The target was single-stranded DNA-binding protein 1: MINNVVLIGRLTKDVELRYTPSQVACAQFTLAVNRNFKNQDGQKEADFINCVIWRKSAENLSNWAKKGQLIAITGRIQTRNYENQQGQRVYVTEVVAESFQILEKRDNTANTSSLADSMPDYGPEPDLPF

The starting binder was a nanobody: QVQLQESGGGLVQAGGSLRLSCTTSGFISSSDIISWFRQAPGEEREFVGSIILYLDETRYADSVKGRFTISRDNAKNTFYLQMNSLKTEDTAVYYCARAQFPPNDSRGYPLDPWGQGTQVTVSS

In silico complex, binder last:
């Protein structure tokens, strides 16, 4: 059945790569996806979308992408659950990313403001409107 | 709480086959990872193979590829390790263990719980 997700958003933190006991690469990450509308205070907000990526794509993402970078992903929604320490069933809905693309290149010759020369120029505003 | 119990071990001649069972009680998540390990006397536990439920994917150590197969019977809450073409080097205590796939920001894939183990002895 049809299950397809396309997201463009910014990484909320650096991607940490993990390996299963069978040496399959896995990375869990969150994308901040800006909404196309403003809240009652005139500010745009973001949706924070939980994602997971596996295998070679996980290694590539962790090597090439950093906190704040704008990326596109394609994938599917998949659900899981687990029991927490209190014995309660917790349900997770997340995007299983199948591919990604980094949409902004890091090219910053900053000799002004607080930007480092390797820091991407994505702007100072989290949850930015388009 | 989850508990795992291995069974099906025994004595078998080299070249023979044996099927181990890992019976689960309690909740097993659709995203858990069930792994088989083995330990010969005086050695560290060695990875044998795993099934990653979230991906419906099995993986095997190079030493057992093509000879061992992991399968599942959901109706019996049991995972199987089918061992074919057994060698004397396969002699060990075999364990199953679970790795829980935790919430997005959790670290690690700790193996908990472990089963008690079942002895496999391969004679020449």
């Amino acid at each position: 059945m049809i299950n397809n997700v396309v997201l463009i958003g910014r990484l909320t933190k650096d991607v940490e790569l993990r390996y299963t006991p069978s040496q399959v690469a896995c990375a869990q990450f969150t994308l901040a996806v800006n909404r196309n509308f403003k809240n009652q205070d005139g500010q745009k907000e973001a949706d924070f979308i939980n994602c997971v990526i596996w295998r070679k794509s996980a290694e590539n993402l962790s090597n090439w992408a950093k906190k704040g970078q704008l990326i596109a992903i394609t994938g599917r929604i998949q659900t899981r659950n687990y029991e927490n320490q209190q014995g309660q069933r917790v349900y997770v809905t997340e995007v299983v990313a199948e591919s990604f693309q980094i949409l902004e290149k890091r090219d910053n010759t900053a000799n002004t403001s607080s930007l480092a020369d390797s820091m991407p120029d994505y702007g100072p505003e989290p949850d930015l409107p388009f | 709480q989850v508990q795992l119990q291995e069974s099906g071990g025994g004595l078998v001649q080299a070249g023979g086959s044996l099927r181990l069972s890992c019976t689960t009680s309690g909740f097993i998540s659709s995203s858990d990872i069930i792994s088989w390990f083995r330990q010969a006397p005086g050695e560290e536990r060695e990875f044998v193979g795993s099934i990653i439920l979230y991906l419906d994917e099995t993986r095997y150590a190079d030493s057992v590829k093509g000879r061992f197969t992991i399968s599942r019977d959901n109706a019996k809450n049991t995972f199987y390790l089918q061992m074919n073409s057994l060698k004397t080097e396969d002699t060990a205590v075999y364990y199953c263990a679970r790795a829980q796939f935790p919430p997005n920001d959790s670290r690690g894939y700790p193996l908990d719980p472990w089963g008690q183990g079942t002895q496999v002895t391969v004679s020449s």

The site lay mostly on target strands, where Thr20, Val24, Cys26 and Trp54 offered packing surface among polar residues such as Arg18, Gln28, Arg80 and Asn81. All three of the nanobody's binding loops, CDR1 to CDR3, reached it. Residues are numbered sequentially along each chain, not by an antibody scheme. Every structure and change in binding was computed, and none was checked by measurement.

The first step combined A99I and R107Y in CDR3, and predicted affinity decreased sharply. Binder Ala99 had rested against target Pro21, while binder Arg107 had no lasting contact. The variant could not be placed reliably on the target, so the cause remained unclear.

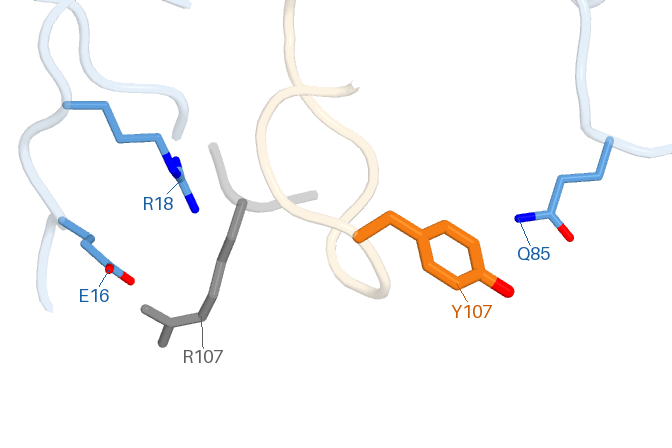
R107Y is overlaid on the earlier pose near target Glu16, Arg18 and Gln85, with the old side chain gray, the new one orange and the target blue. The close-ups each come from a single predicted structure, whose polar contacts are dashed; some don't hold up in repeat predictions, and the text doesn't count them.

Y109F, also made in the starting CDR3, greatly increased predicted affinity. Binder Tyr109 had packed against target Arg18, Thr20 and Pro21; phenylalanine exchanged Pro21 for Tyr19 and Cys26. The backbones of binder Asn104 and Gly108 gained hydrogen bonds to target Gln28 and Arg18, respectively. Removing a hydroxyl that is costly to bury probably let the ring settle more closely. This became the best design so far.

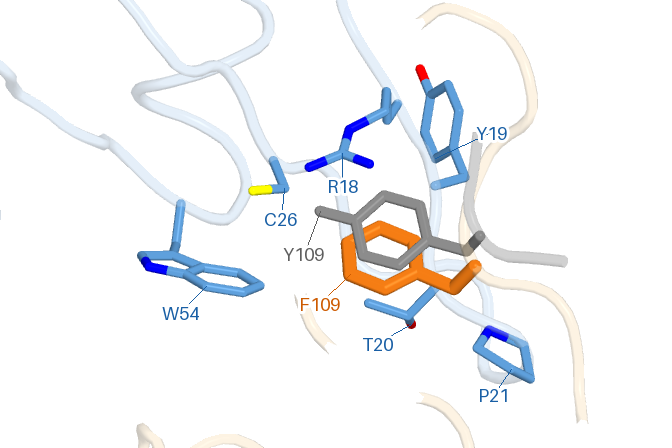
Y109F is shown among target Arg18, Tyr19, Thr20, Pro21 and Cys26.

With L55V in CDR2 and N104D and F109L in CDR3, the nanobody was predicted to bind worse. Binder Val55 still met target Trp54, but binder Asp104 lost the hydrogen bond to target Gln28. Leucine retained only target Thr20 among the ring's partners, suggesting that it covered this patch poorly.

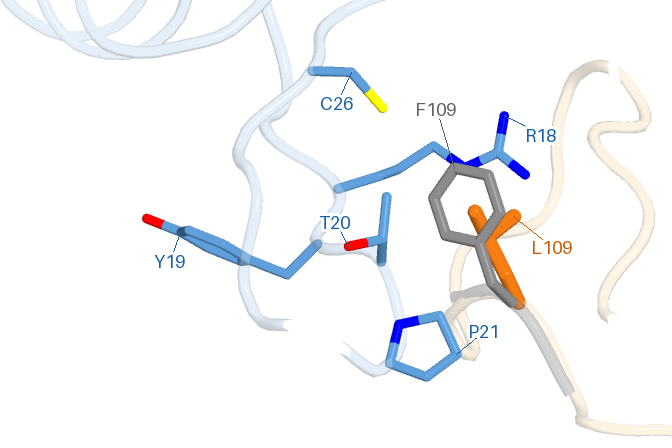
F109L is shown beside target Arg18, Tyr19, Thr20 and Cys26.

Pairing F101L with N104R in CDR3 caused a large decrease in predicted affinity. Binder Phe101 had spanned target Cys26, Gln28, Val52, Trp54 and Arg80, whereas leucine reached only Trp54 and Arg80. Binder Arg104 bonded to target Thr30 and Asn50 in place of Gln28. Either change could have been responsible.

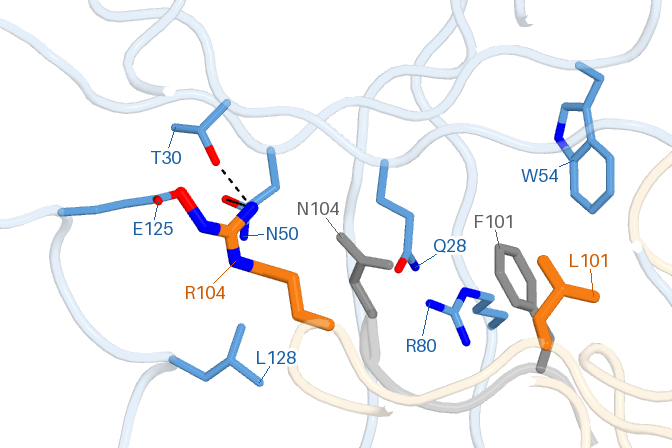
F101L and N104R appear with target Gln28, Thr30, Asn50, Trp54 and Arg80.

Next came P102G and N104G, and predicted affinity increased. Binder Pro102 had only grazed the surface, but the Gly102 backbone formed hydrogen bonds with target Gln28 and Arg80, while binder Gly104 preserved the bond to Gln28. Glycine has the amide hydrogen that proline lacks, and its flexibility may have helped CDR3 fit. Both substitutions were carried forward.

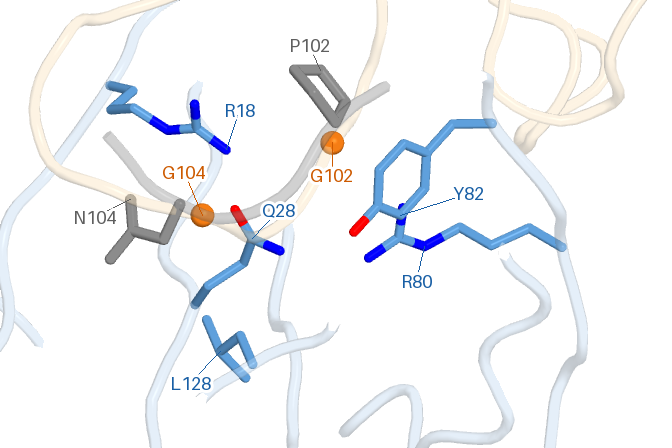
P102G and N104G appear with target Arg18, Gln28, Arg80 and Tyr82.

A variant carrying Y54N, F101Y and S106R was predicted to bind much worse. In CDR2, Tyr54 had lain against target Trp54, Gln78, Arg80 and Val96 and bonded to Glu94; the small asparagine offered just a hydrogen bond to Gln78. Binder Tyr101 bonded to target Glu94 but left Cys26 and Val52, and binder Arg106 brought positive charge near target Lys13. Lost packing and repulsion were both plausible costs.

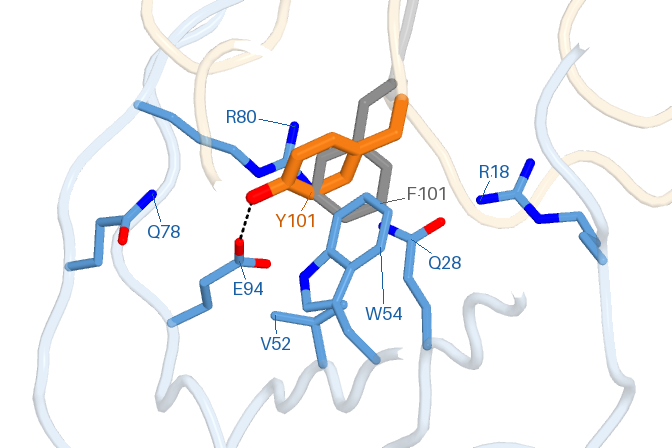
F101Y is shown with target Gln28, Val52, Trp54, Arg80 and Glu94.

After G108Q, F109Q and L111I in CDR3, predicted affinity decreased steeply. Binder Ile111 maintained the contact with target Pro21. However, binder Gln108 lost the backbone bond to target Arg18, and binder Gln109 merely brushed target Arg18 and Tyr19. A flexible polar side chain seemed a poor replacement for the phenyl ring.

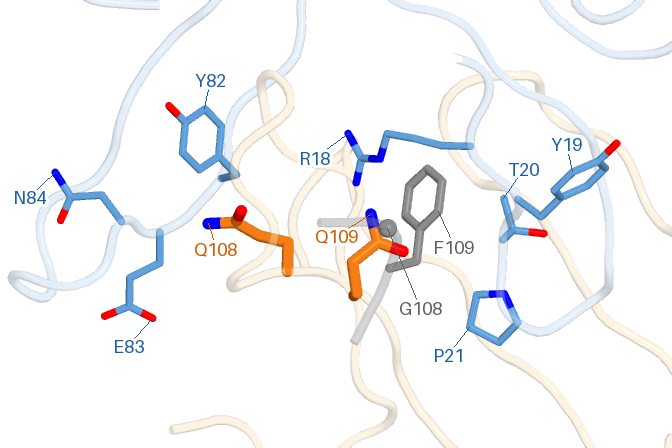
G108Q and F109Q are shown near target Arg18, Tyr19 and Thr20.

In CDR1, F27W with S31T gave much worse predicted binding. Binder Trp27 leaned on target Arg89, which phenylalanine had scarcely reached. Binder Ser31 had hydrogen-bonded to the backbone of target Asn81, but threonine lay against target Arg80 instead, and binder Ser30 lost its hold on both. The added packing may not have repaid the lost bonds.

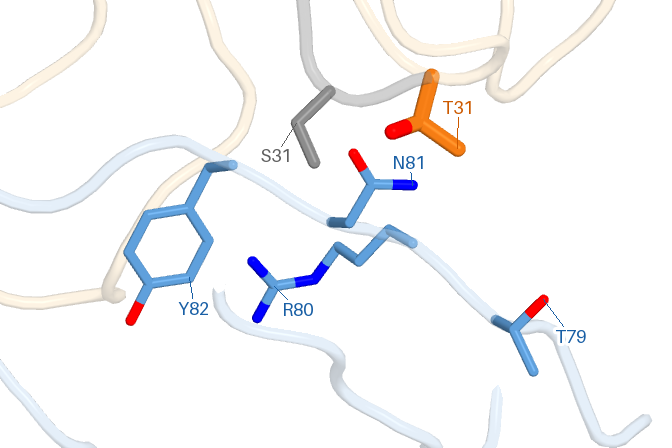
S31T is shown beside target Arg80, Asn81 and Tyr82.

The following step introduced S29H, R59F and L111I, and predicted affinity decreased greatly. Binder Ser29 had bonded to target Asn81, binder Arg59 had contacted target Ser22 and Val24, and binder Leu111 had touched target Pro21. No dependable model of the new complex emerged to show which change mattered.

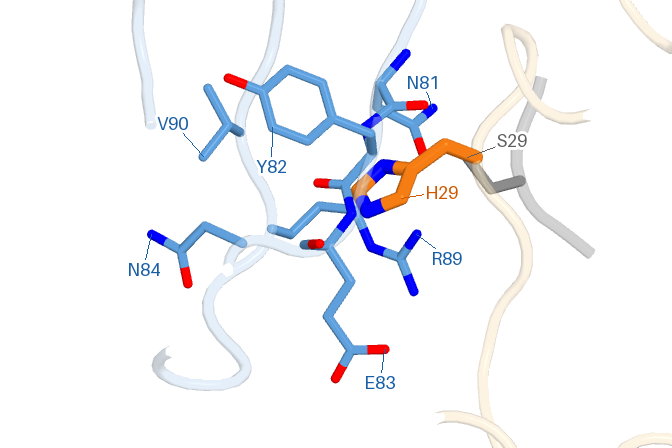
S29H is overlaid on the earlier pose near target Asn81, Glu83 and Arg89.

S30N alone left predicted affinity essentially unchanged. Like serine, binder Asn30 packed against target Arg80 and bonded to the Asn81 backbone, and it added a bond to the backbone of target Thr79. That bond may simply have replaced one to water. Serine was retained.

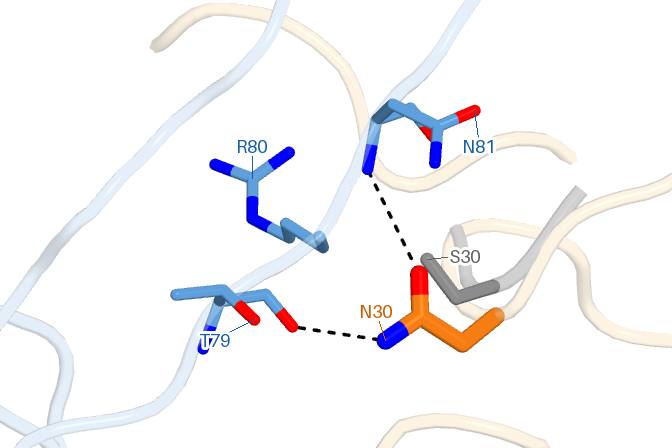
S30N appears with target Thr79, Arg80 and Asn81.

When S31N was combined with E57D, the design was predicted to bind worse. In CDR2, Asp57 conserved the salt bridge to target Arg55. Binder Asn31 still bonded to target Asn81, but the pairing between their backbones disappeared, as did the contacts of binder Ser30. This suggested CDR1 as the source of the loss, without isolating it.

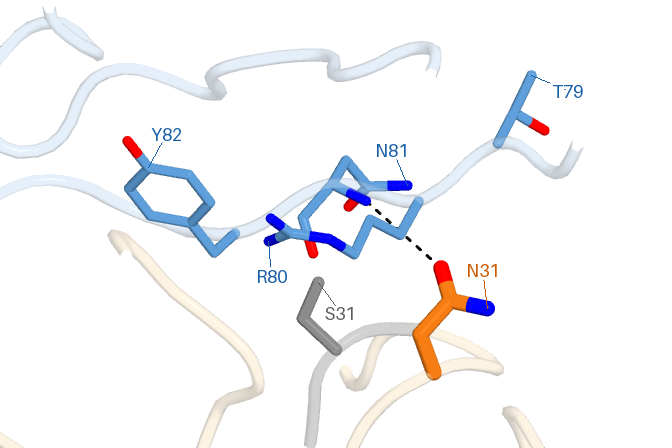
S31N appears beside target Arg80, Asn81 and Tyr82.

R59K, G102K and F109N together decreased predicted affinity by a wide margin. They altered the binder's arginine beside target Ser22 and Val24, its glycine bonded to target Gln28 and Arg80, and its ring against target Tyr19 and Cys26. Disruption of CDR3 was plausible, but the modelled complex was too uncertain to reveal new contacts.

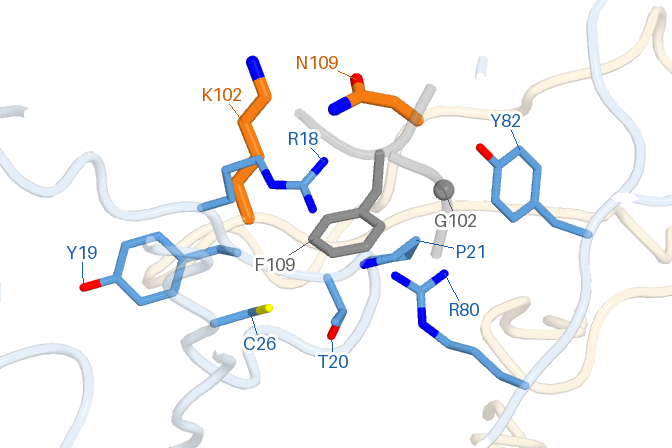
G102K and F109N are overlaid on the earlier pose near target Arg18, Tyr19, Cys26 and Arg80.

The single substitution S31I made predicted binding far worse. Binder Ile31 touched target Arg80 but made none of serine's hydrogen bonds to Asn81. Binder Ser30 again lost its contacts, and binder Tyr54 lost its backbone bond to target Gln78. Alongside the threonine and asparagine variants, this implied a position suited to a side chain both small and polar.

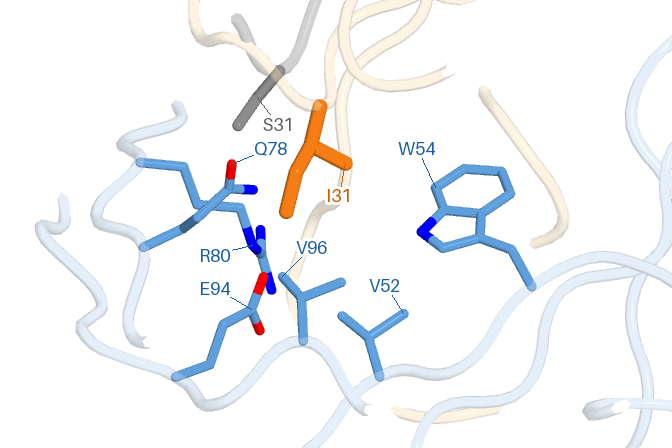
S31I is shown near target Trp54, Gln78 and Arg80, with the old binder overlaid on the new pose.

With L55I, E57D and T58I in CDR2, the nanobody was predicted to bind better. Binder Ile55 stayed against target Trp54, and binder Asp57 added packing to its salt bridge with target Arg55. Binder position 58 made no persistent contact before or after. Nearby, binder Ile52 reached target Trp54 and binder Tyr54 gained a bond to the backbone of target Gln78, suggesting a subtle reseating of the loop. All three substitutions entered the best design so far, their separate contributions unknown.

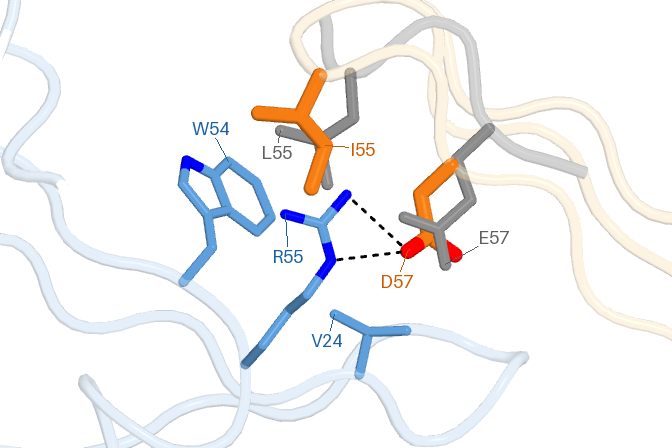
L55I and E57D are shown with target Val24, Trp54 and Arg55.

Y54H, I55L and F109T followed, with a large decrease in predicted affinity. Leucine merely restored an earlier partner of target Trp54, so suspicion fell on the removal of binder Tyr54 and Phe109, both broadly packed rings. The variant's placement was too doubtful to confirm this.

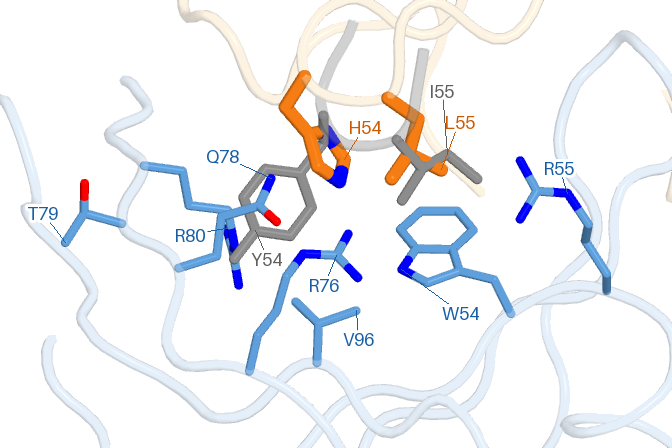
Y54H and I55L are overlaid on the earlier pose near target Trp54, Arg55, Gln78 and Arg80.

The variant with I33T and F109H was predicted to bind far worse. In CDR1, Thr33 lost isoleucine's faint contact with target Thr20 and Pro21. Binder His109 only skimmed the surface, the nanobody shifted, and its Gly108 lost the bond to target Arg18. A smaller, more polar ring apparently could not stand in for phenylalanine, although I33T may have contributed.

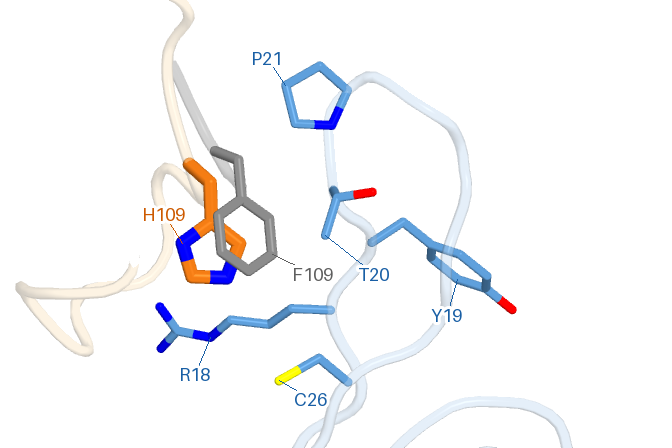
F109H is shown among target Arg18, Thr20, Pro21 and Cys26.

On its own, I55Y decreased predicted affinity sharply. Binder Tyr55 touched target Arg55 as well as isoleucine's partner, Trp54, but binder Tyr54 lost its bond to the backbone of target Gln78. The bulkier ring may have nudged CDR2 out of place, though the contacts hardly explained so large an effect.

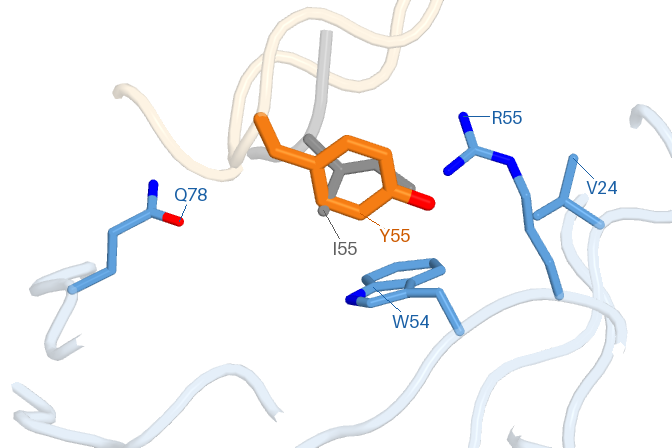
I55Y appears with target Val24, Trp54, Arg55 and Gln78.

The best design overall carried L55I, E57D, T58I, P102G, N104G and Y109F, and was predicted to bind far better than the start, with a confidently modelled interface: QVQLQESGGGLVQAGGSLRLSCTTSGFISSSDIISWFRQAPGEEREFVGSIILYIDDIRYADSVKGRFTISRDNAKNTFYLQMNSLKTEDTAVYYCARAQFGPGDSRGFPLDPWGQGTQVTVSS

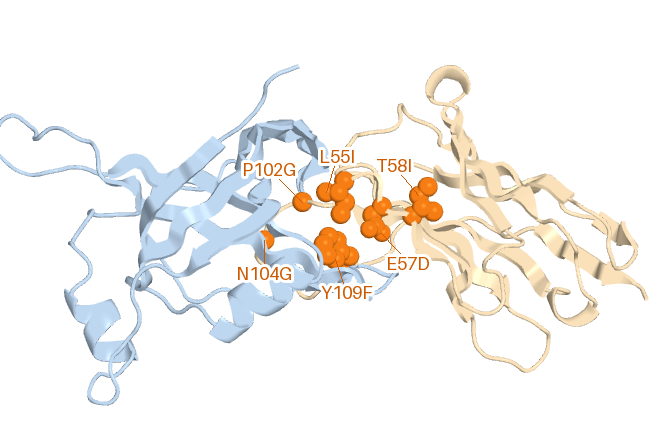
The final complex is shown with the target pale blue, the binder pale orange and the substituted side chains as orange spheres.

The predictions favored an interface built on three binder rings: Phe109 against target Arg18, Tyr19, Thr20 and Cys26, and Phe101 and Tyr54 around target Trp54 and Arg80. The evidence was clearest for phenylalanine at 109, since the other rings were changed only in combinations. In CDR3, the models preferred glycines at 102, 104 and 108, whose backbones bonded to target Gln28 or Arg18. In CDR1 they favored small polar residues, especially Ser31, along the backbone of target Asn81. In CDR2 they favored an aliphatic residue at 55 beside target Trp54 and an acid at 57 facing target Arg55. They disfavored isoleucine at binder position 31, tyrosine at 55, and combinations that made the central rings smaller or more polar.